The site on this Sel1 repeat family protein posed a mixed chemical problem. Its helices and loops placed proline, valine and leucine beside charged lysine, arginine and glutamate, so an antibody Fv had to cover nonpolar surface while accommodating charges of both signs.

Target sequence: MTAVMFAVLNWVFHRRWLTRYRWVHDRLMRGFRRLADRGDANAQELYGFLLLHKGTDSGARATGANYLAKVAGVSRPKAAWQMYQLYRDGLTPGFAASDEKAEHYLQLAARGGHPLAEQAMAEQVSQG

Starting Fv: VH: QITLKESGPTLVKPTQTLTLTCTFSGFRLSTANVEVSWIRQPPGKALEWLASINRNDNKYYNPSLKSRLTVTKDTSKNQVVLTMTNMDPVDTATYYCARAGIGVFQYWGQGTLVTVSS VL: DIQMTQSPSSLSTSVGDRVTITCRASQDIGDDLAWYQQKPGKAPKLLIYDADTLLSGVASRFSGSGSGTDFTFTISSLQPEDVATYFCQQYDKYPYTFGQGTKLEIK

A model of the two together, with the target as the first chain:
Amino acid sequence: MTAVMFAVLNWVFHRRWLTRYRWVHDRLMRGFRRLADRGDANAQELYGFLLLHKGTDSGARATGANYLAKVAGVSRPKAAWQMYQLYRDGLTPGFAASDEKAEHYLQLAARGGHPLAEQAMAEQVSQG
Amino acid sequence: QITLKESGPTLVKPTQTLTLTCTFSGFRLSTANVEVSWIRQPPGKALEWLASINRNDNKYYNPSLKSRLTVTKDTSKNQVVLTMTNMDPVDTATYYCARAGIGVFQYWGQGTLVTVSS
Amino acid sequence: DIQMTQSPSSLSTSVGDRVTITCRASQDIGDDLAWYQQKPGKAPKLLIYDADTLLSGVASRFSGSGSGTDFTFTISSLQPEDVATYFCQQYDKYPYTFGQGTKLEIK
């Protein structure tokens, strides 16, 4: 229980007057990484998205994608939508384009109520 | 393809109980991880979320109205029913049912105006 | 409950003008903010969710930005069909709450 500090880190993360300092931001990122590596699903999702969208190189983006892959599903439709996009586009190392995997994650995201996924599923039906 | 429609009385007297039915098509509440929700809008005023129900029969109510609200579902009929007790003229509003994924309402019914007057 | 304060309450401007509407949350809601368009006699239409993500089929002149407590909705070049009332909504926690709306009109 004491090793799961996501709520505290997330509270600090949403305080702009604290996160404007680089040393605070860097400590937060270390904390999120540590929780994500220990299997905290919320940390894996948050840190995964941060790496994928804010990462400075393809290795950081690939690491983010791997965290999101661990949690993507019906209960986390935003992560599922992201995995759909990754397998649709094939621009991330370790996530080569795959119609089969893209369709799988699209269905999970749509079942999870993701607005763009639902629209994409409806578009497929109207064109088939 | 996804549609929702509200049905029920349009005129209610003060103290009476309002019962509204949302009938939807294009999805099954049993298989989609979404909520069907009731939202009202008094004339010229902001939208107010009332209640939600999901596939697991988890029910969420606006705390300011919780004692007056009951939401139930009939999965076999694709229906969600809202009951609101002790109606008052201030409850006059257009009542919508809507489908939420991730907390946002992408699909709405057309709404039904419910007038509460003596 | 999270209060959503929207400004201005009404706005009258010319076709082609840039329109800016703001929404402020009483506490940090991350990116859990949506924008809706509502025309008279109609249900709201979802335009934007997660603060800045447009639904498919929504015109590119619409955009959203912000995070935390301060959010902005922008129409880059107002068109006649954009006359409507616009609402923000937070979905960070129950109860879901809406801004009071901004009525947008053309001069």
């Amino acid at each position: 229980m004491t090793a799961v500090m996501f709520a505290v880190l997330n509270w600090v993360f949403h305080r702009r007057w604290l996160t404007r300092y680089r040393w605070v931001h860097d400590r937060l990122m270390r904390g999120f990484r540590r929780l994500a590596d220990r299997g905290d699903a919320n940390a894996q999702e948050l840190y995964g998205f941060l790496l994928l969208h804010k990462g400075t190189d393809s290795g950081a983006r690939a690491t983010g994608a791997n965290y999101l892959a661990k949690v993507a599903g019906v209960s986390r439709p935003k992560a599922a939508w992201q995995m759909y996009q990754l397998y649709r586009d094939g621009l991330t190392p370790g996530f080569a384009a795959s119609d089969e995997k893209a369709e799988h994650y699209l269905q999970l995201a749509a079942r999870g109520g993701h607005p763009l996924a639902e629209q994409a599923m409806a578009e497929q039906v109207s064109q088939g | 393809q996804i549609t929702l429609k509200e049905s029920g009385p349009t005129l209610v007297k003060p103290t009476q109980t309002l019962t509204l039915t949302c009938t939807f098509s294009g999805f099954r509440l049993s298989t989609a991880n979404v909520e069907v929700s009731w939202i009202r809008q008094p004339p010229g005023k902001a939208l107010e979320w009332l209640a939600s129900i999901n596939r697991n029969d988890n029910k969420y109510y606006n705390p300011s109205l919780k004692s007056r609200l009951t939401v139930t579902k009939d999965t076999s009929k694709n229906q969600v029913v809202l009951t609101m007790t002790n109606m008052d003229p201030v409850d006059t509003a257009t009542y919508y049912c809507a489908r939420a994924g991730i907390g946002v309402f992408q699909y709405w019914g057309q709404g039904t105006l419910v007038t509460v007057s003596s | 409950d999270i209060q959503m304060t929207q400004s201005p309450s009404s706005l009258s401007t010319s076709v082609g003008d840039r329109v800016t509407i703001t929404c402020r949350a009483s506490q940090d809601i991350g990116d859990d903010l949506a924008w809706y368009q509502q025309k008279p006699g109609k249900a709201p239409k979802l335009l934007i969710y997660d603060a800045d993500t447009l639904l498919s089929g929504v015109a590119s002149r619409f955009s959203g930005s912000g995070s935390g407590t301060d959010f902005t909705f922008t129409i880059s070049s107002l068109q006649p069909e954009d006359v409507a009332t616009y609402f923000c909504q937070q979905y960070d926690k129950y109860p879901y709450t809406f801004g009071q709306g901004t009525k947008l009109e053309i001069k």

All structures were computed, and each substitution's effect was inferred from a prediction of the interface, with nothing measured. H: and L: mark the antibody's heavy and light chains, numbered sequentially along each chain, and unprefixed residues belong to the target. Each mutant was compared with the parent sequence, the best design up to that point.

## Mutant 1

This mutant carried leucine in place of H:Gln106, lysine in place of L:Asp28 and arginine in place of L:Tyr49. H:Gln106 had rested against Pro115, L:Asp28 had grazed His14, and the framework residue L:Tyr49 had covered His114, Pro115 and Leu116.

Predicted binding was far weaker, and no reliable pose emerged. Trading an aromatic ring for a charge on a largely nonpolar patch was a plausible cause, but the three substitutions were not separated.

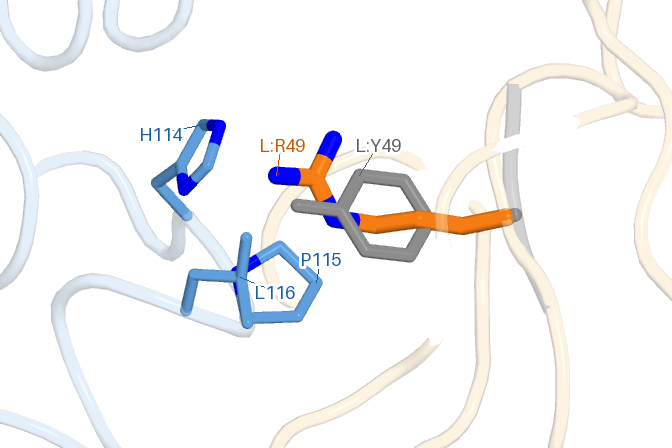
Arginine (orange) in place of L:Tyr49 (gray), overlaid on the parent pose beside target His114, Pro115 and Leu116 (blue). These views use one predicted model apiece and draw its polar contacts as dashes; only those that persist from model to model count as bonds in the text.

## Mutant 2

Glutamate was put in place of L:Asp50, a CDR-L2 residue that formed a salt bridge with Lys78.

The mutant came out far behind in the prediction and could not be placed with confidence. Since the charge was unchanged, the extra methylene may have been hard to accommodate in this parent sequence.

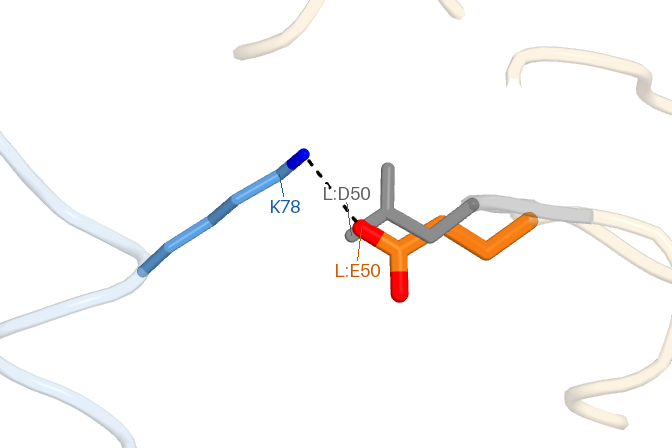
Glutamate in place of L:Asp50, with target Lys78.

## Mutant 3

In CDR-H3, methionine went in place of H:Ile102, which had lain against Pro77, Lys78 and Pro115.

The modelled interface improved, and this became the parent sequence. Methionine kept those contacts and added Gly113 and His114. Its longer, unbranched side chain probably followed the surface more closely while remaining nonpolar.

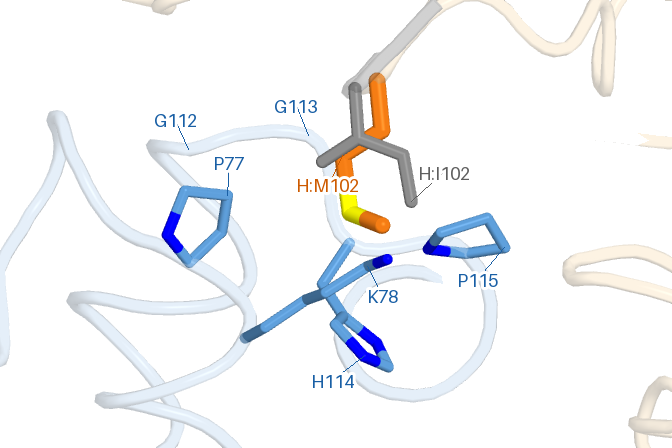
Methionine in place of H:Ile102, with target Pro77, Lys78 and Gly112 through Pro115.

## Mutant 4

Glutamate was tried in place of H:Gly101, a CDR-H3 residue in marginal contact with Gly113.

The substitution was predicted to be strongly deleterious and left the pose uncertain. There may have been no room for a side chain, or the new carboxylate may have been repelled by nearby Glu118.

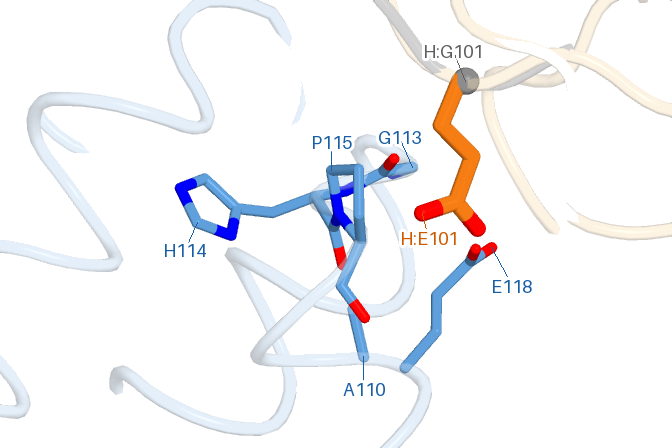
Glutamate in place of H:Gly101, overlaid on the parent pose near target Gly113, Pro115 and Glu118.

## Mutant 5

Serine in place of H:Thr31 was combined with glycine in place of H:Asn33 and tyrosine in place of H:Met102. In CDR-H1, H:Thr31 had skimmed Arg111, while H:Asn33 had touched Val74 and Gly112 and hydrogen-bonded to the backbones of Val74 and Arg111. H:Met102 had spanned Pro77, Lys78 and Gly113 through Pro115.

The modelled interface deteriorated sharply, with no dependable pose. Loss of the asparagine side chain or crowding by the tyrosine ring could each have contributed.

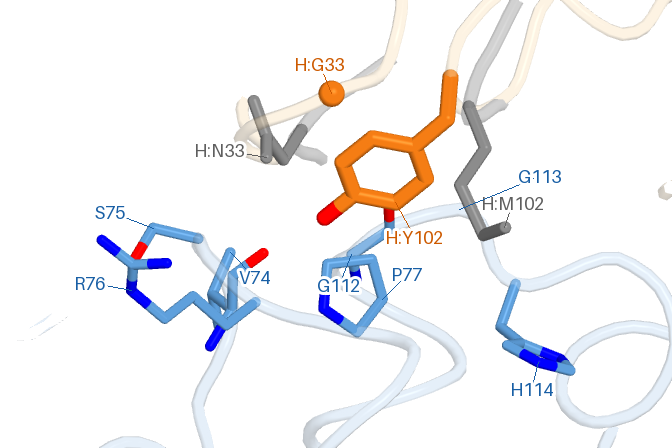
Tyrosine in place of H:Met102 and glycine in place of H:Asn33, overlaid on the parent pose near target Val74 through Pro77 and Gly112 through His114.

## Mutant 6

The substitutions were arginine in place of H:Met102, valine in place of H:Gln106 and serine in place of L:Asp52. The methionine had covered the patch around Pro77 and Pro115, and H:Gln106 had touched Pro115 and hydrogen-bonded to its backbone. L:Asp52 had no consistent target contact.

Together they were predicted to weaken binding greatly, and the Fv had no settled placement. Arginine may have brought an unfavorable charge near Lys78, and valine lacked glutamine's hydrogen-bonding amide, but neither effect was isolated.

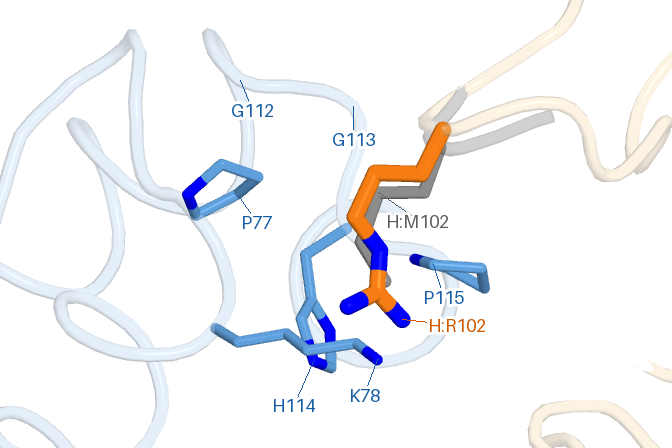
Arginine in place of H:Met102, overlaid on the parent pose near target Pro77, Lys78 and Pro115.

## Mutant 7

This mutant had glutamine in place of H:Asn33, isoleucine in place of H:Arg99 and leucine in place of H:Val104. H:Asn33 had hydrogen-bonded to the Val74 and Arg111 backbones. In CDR-H3, H:Arg99 had formed a salt bridge with Glu118, and H:Val104 had brushed Pro115.

It fell far behind in the prediction, without a trustworthy pose. Isoleucine could not preserve the salt bridge, and the longer amide may have overshot Val74, though the share of each substitution remained unknown.

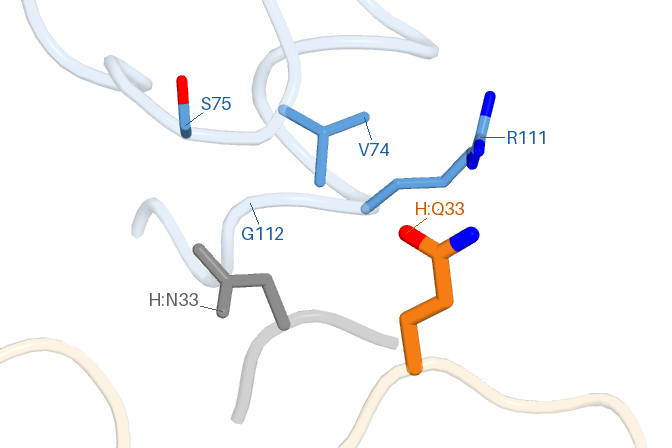
Glutamine in place of H:Asn33, overlaid on the parent pose near target Val74, Ser75, Arg111 and Gly112.

## Mutant 8

Glycine went in place of H:Ala32, which had lightly touched Arg111 from CDR-H1.

The substitution was predicted to be neutral and was not kept. Glycine made only faint contact with Val74 and Arg111, and the alanine methyl had apparently contributed little.

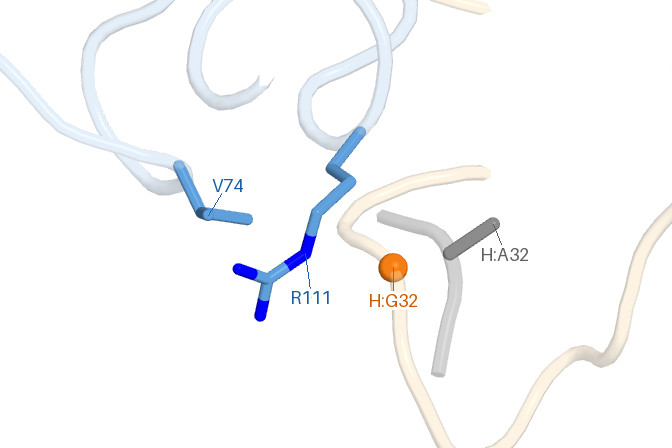
Glycine in place of H:Ala32, with target Val74 and Arg111.

## Mutant 9

Isoleucine was put in place of H:Thr31, another residue in glancing contact with Arg111.

Predicted binding was essentially unchanged, so the parent sequence stayed. Isoleucine also only grazed Arg111, suggesting a peripheral position where polarity mattered little.

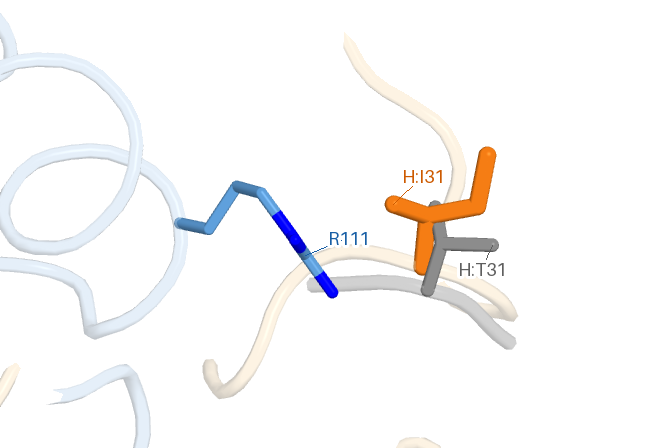
Isoleucine in place of H:Thr31, with target Arg111.

## Mutant 10

Glutamine was tried in place of H:Met102, which had contacted Pro77, Lys78 and Gly113 through Pro115.

Predicted binding was much weaker, and the pose was too uncertain to assign contacts. Glutamine has roughly methionine's reach but ends in a polar amide, so this proline-flanked patch appeared to need nonpolar character as well as length.

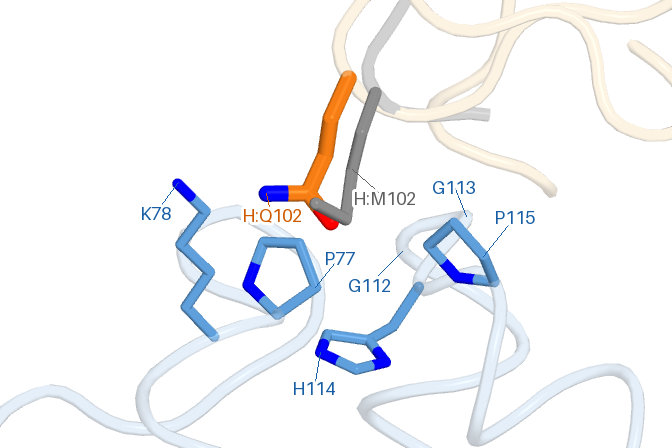
Glutamine in place of H:Met102, with target Pro77, Lys78 and Gly112 through Pro115.

## Mutant 11

In CDR-L2, glutamate went in place of L:Leu55, which had leaned on Pro115 and Gln119.

The modelled interface deteriorated severely and yielded no convincing pose. A carboxylate pressed against proline would probably have shed water without gaining a compensating partner.

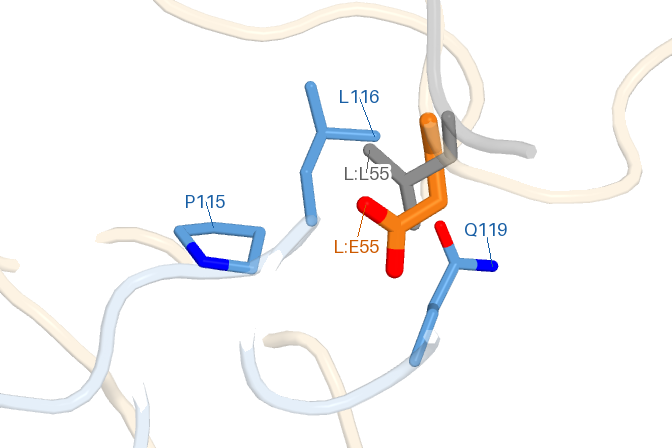
Glutamate in place of L:Leu55, overlaid on the parent pose near target Pro115, Leu116 and Gln119.

## Mutant 12

Tyrosine was put in place of H:Ala32, which had only just reached Arg111.

This mutant came out ahead in the prediction and became the parent sequence. Tyrosine lay against Arg111, although H:Met102 lost its contact with Gly113. The ring likely offered the long arginine side chain a surface that neither alanine nor glycine could supply.

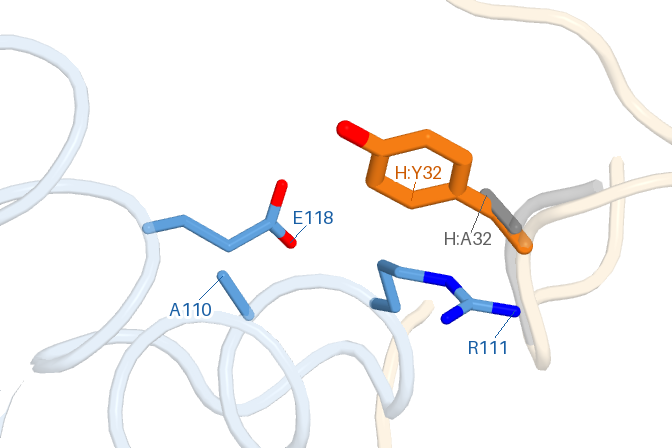
Tyrosine in place of H:Ala32, with target Ala110, Arg111 and Glu118.

## Mutant 13

Glutamate in place of L:Asp50, the salt-bridge partner of Lys78, was tried again, now alongside H:Tyr32 and H:Met102.

This time it was predicted to be neutral, and aspartate was retained. Glutamate kept the salt bridge, while L:Leu55 gained contact with Pro115 and H:Met102 lost it. The improved heavy chain may have made the longer acid tolerable, but the contacts did not explain the contrast with mutant 2.

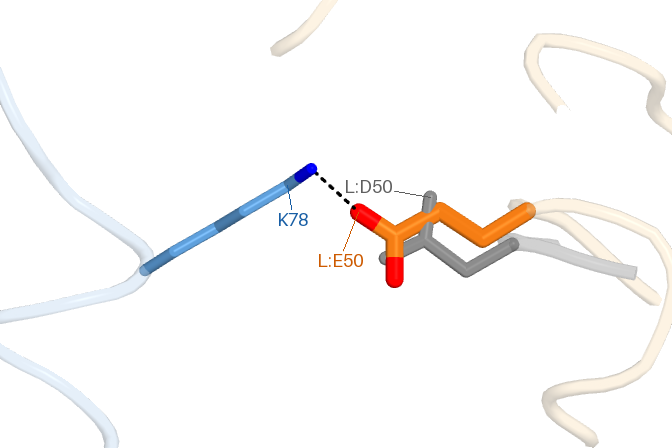
Glutamate in place of L:Asp50, with target Lys78.

## Mutant 14

Tyrosine in place of H:Phe105 came with valine in place of L:Leu54 and threonine in place of L:Ser56. H:Phe105 in CDR-H3 had made no persistent target contact. In CDR-L2, L:Leu54 had brushed Leu116, and L:Ser56 had touched Gln119 and hydrogen-bonded to it through its own backbone.

The combination was predicted to strengthen binding, and all three substitutions entered the parent sequence. Threonine kept serine's contacts and added a hydrogen bond to Gln119, while contacts at the other two positions were unchanged. That bond was a plausible explanation, but indirect effects of the other substitutions could not be excluded.

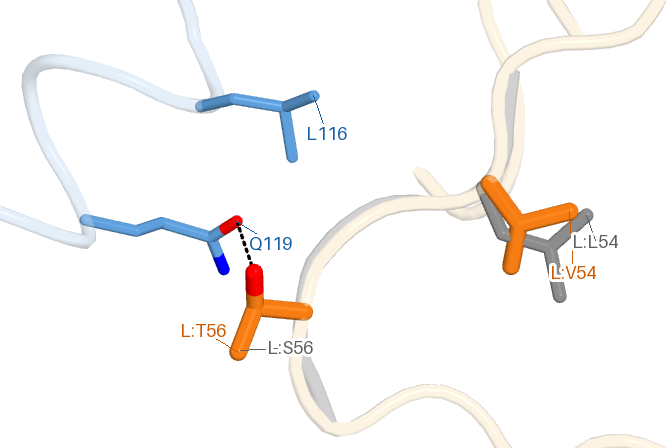
Threonine in place of L:Ser56 and valine in place of L:Leu54, with target Leu116 and Gln119.

## Mutant 15

Alanine was put back in place of H:Tyr32, which by now rested on both Ala110 and Arg111.

Predicted binding was weaker, so tyrosine stayed. Alanine scarcely reached Arg111, and H:Gln106 lost its hydrogen bond to the Pro115 backbone. The reversal supported a direct role for the ring, which may also have steadied other contacts.

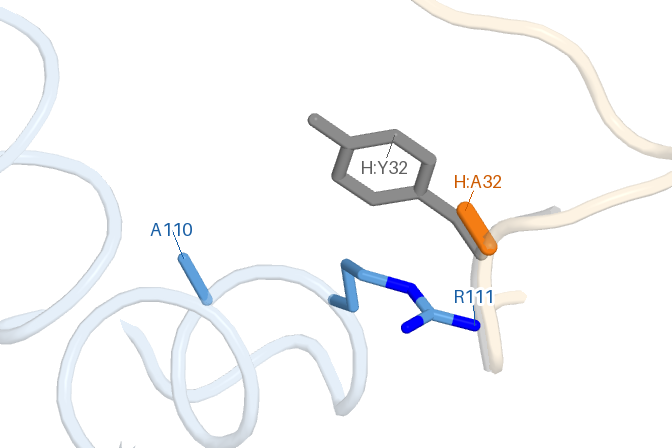
Alanine in place of H:Tyr32, with target Ala110 and Arg111.

## Mutant 16

This mutant carried isoleucine in place of H:Thr31, alanine in place of H:Tyr32 and isoleucine in place of H:Met102. The threonine had grazed Arg111, the tyrosine had covered Ala110 and Arg111, and the methionine had contacted Pro77, Lys78, His114 and Pro115.

The set was predicted to be strongly deleterious and was dropped. H:Ile31 and H:Ala32 only skimmed Arg111, and H:Ile102 reached just Lys78 and Pro115. H:Asn33 lost contact with Gly112, H:Gln106 lost its hydrogen bond to Pro115, and H:Arg55 came near the like-charged Arg111. Because isoleucine in place of H:Thr31 had been neutral alone, the two reversions were the likelier causes.

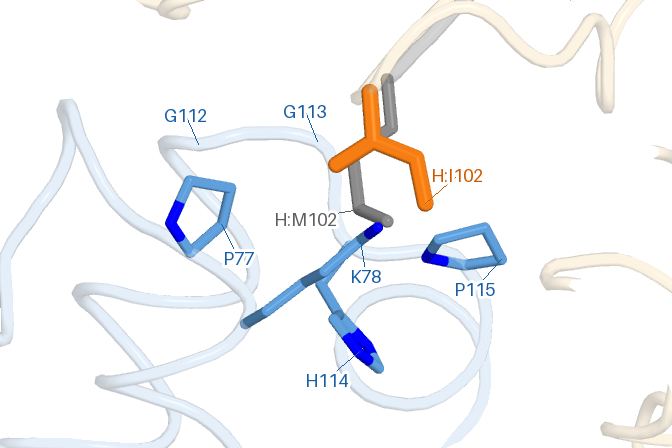
Isoleucine in place of H:Met102, with target Pro77, Lys78 and Gly112 through Pro115.

## The resulting design

Mutant 14 was the best design overall and came out far ahead of the starting Fv in the prediction, with a moderately confident modelled interface. It differed from the start by H:Tyr32, H:Met102, H:Tyr105, L:Val54 and L:Thr56.

Final Fv: VH: QITLKESGPTLVKPTQTLTLTCTFSGFRLSTYNVEVSWIRQPPGKALEWLASINRNDNKYYNPSLKSRLTVTKDTSKNQVVLTMTNMDPVDTATYYCARAGMGVYQYWGQGTLVTVSS VL: DIQMTQSPSSLSTSVGDRVTITCRASQDIGDDLAWYQQKPGKAPKLLIYDADTVLTGVASRFSGSGSGTDFTFTISSLQPEDVATYFCQQYDKYPYTFGQGTKLEIK

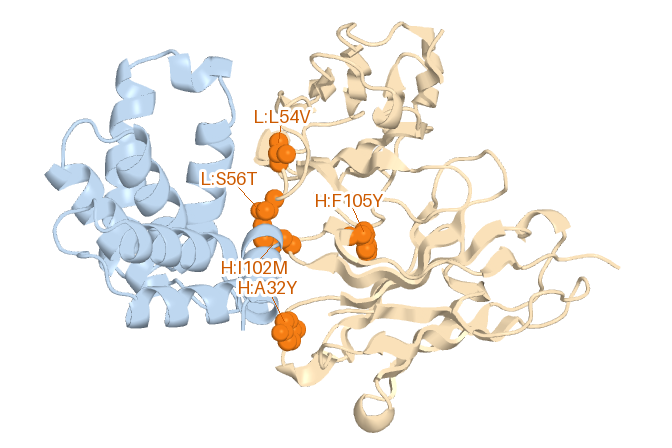
The final complex, with the target pale blue, the Fv pale orange and side chains that differ from the start as orange spheres.

The predictions favored a flexible nonpolar side chain, H:Met102, across Pro77, Lys78, His114 and Pro115, and an aromatic ring, H:Tyr32, against Ala110 and Arg111. Single substitutions supported both, and also favored L:Leu55 over glutamate beside Gln119.

Other preferences rested mainly on modelled contacts and combined substitutions. The ring of L:Tyr49 covered Pro115 and Leu116. H:Arg99 and L:Asp50 supplied charges opposite to Glu118 and Lys78, with aspartate the safer acid across backgrounds. H:Asn33 hydrogen-bonded to the Val74 and Arg111 backbones, H:Gln106 to the Pro115 backbone, and L:Thr56 to Gln119.

The predictions argued against glutamate in place of H:Gly101, a small residue in place of H:Tyr32, and polar or charged replacements for the hydrophobic side chains around Pro115.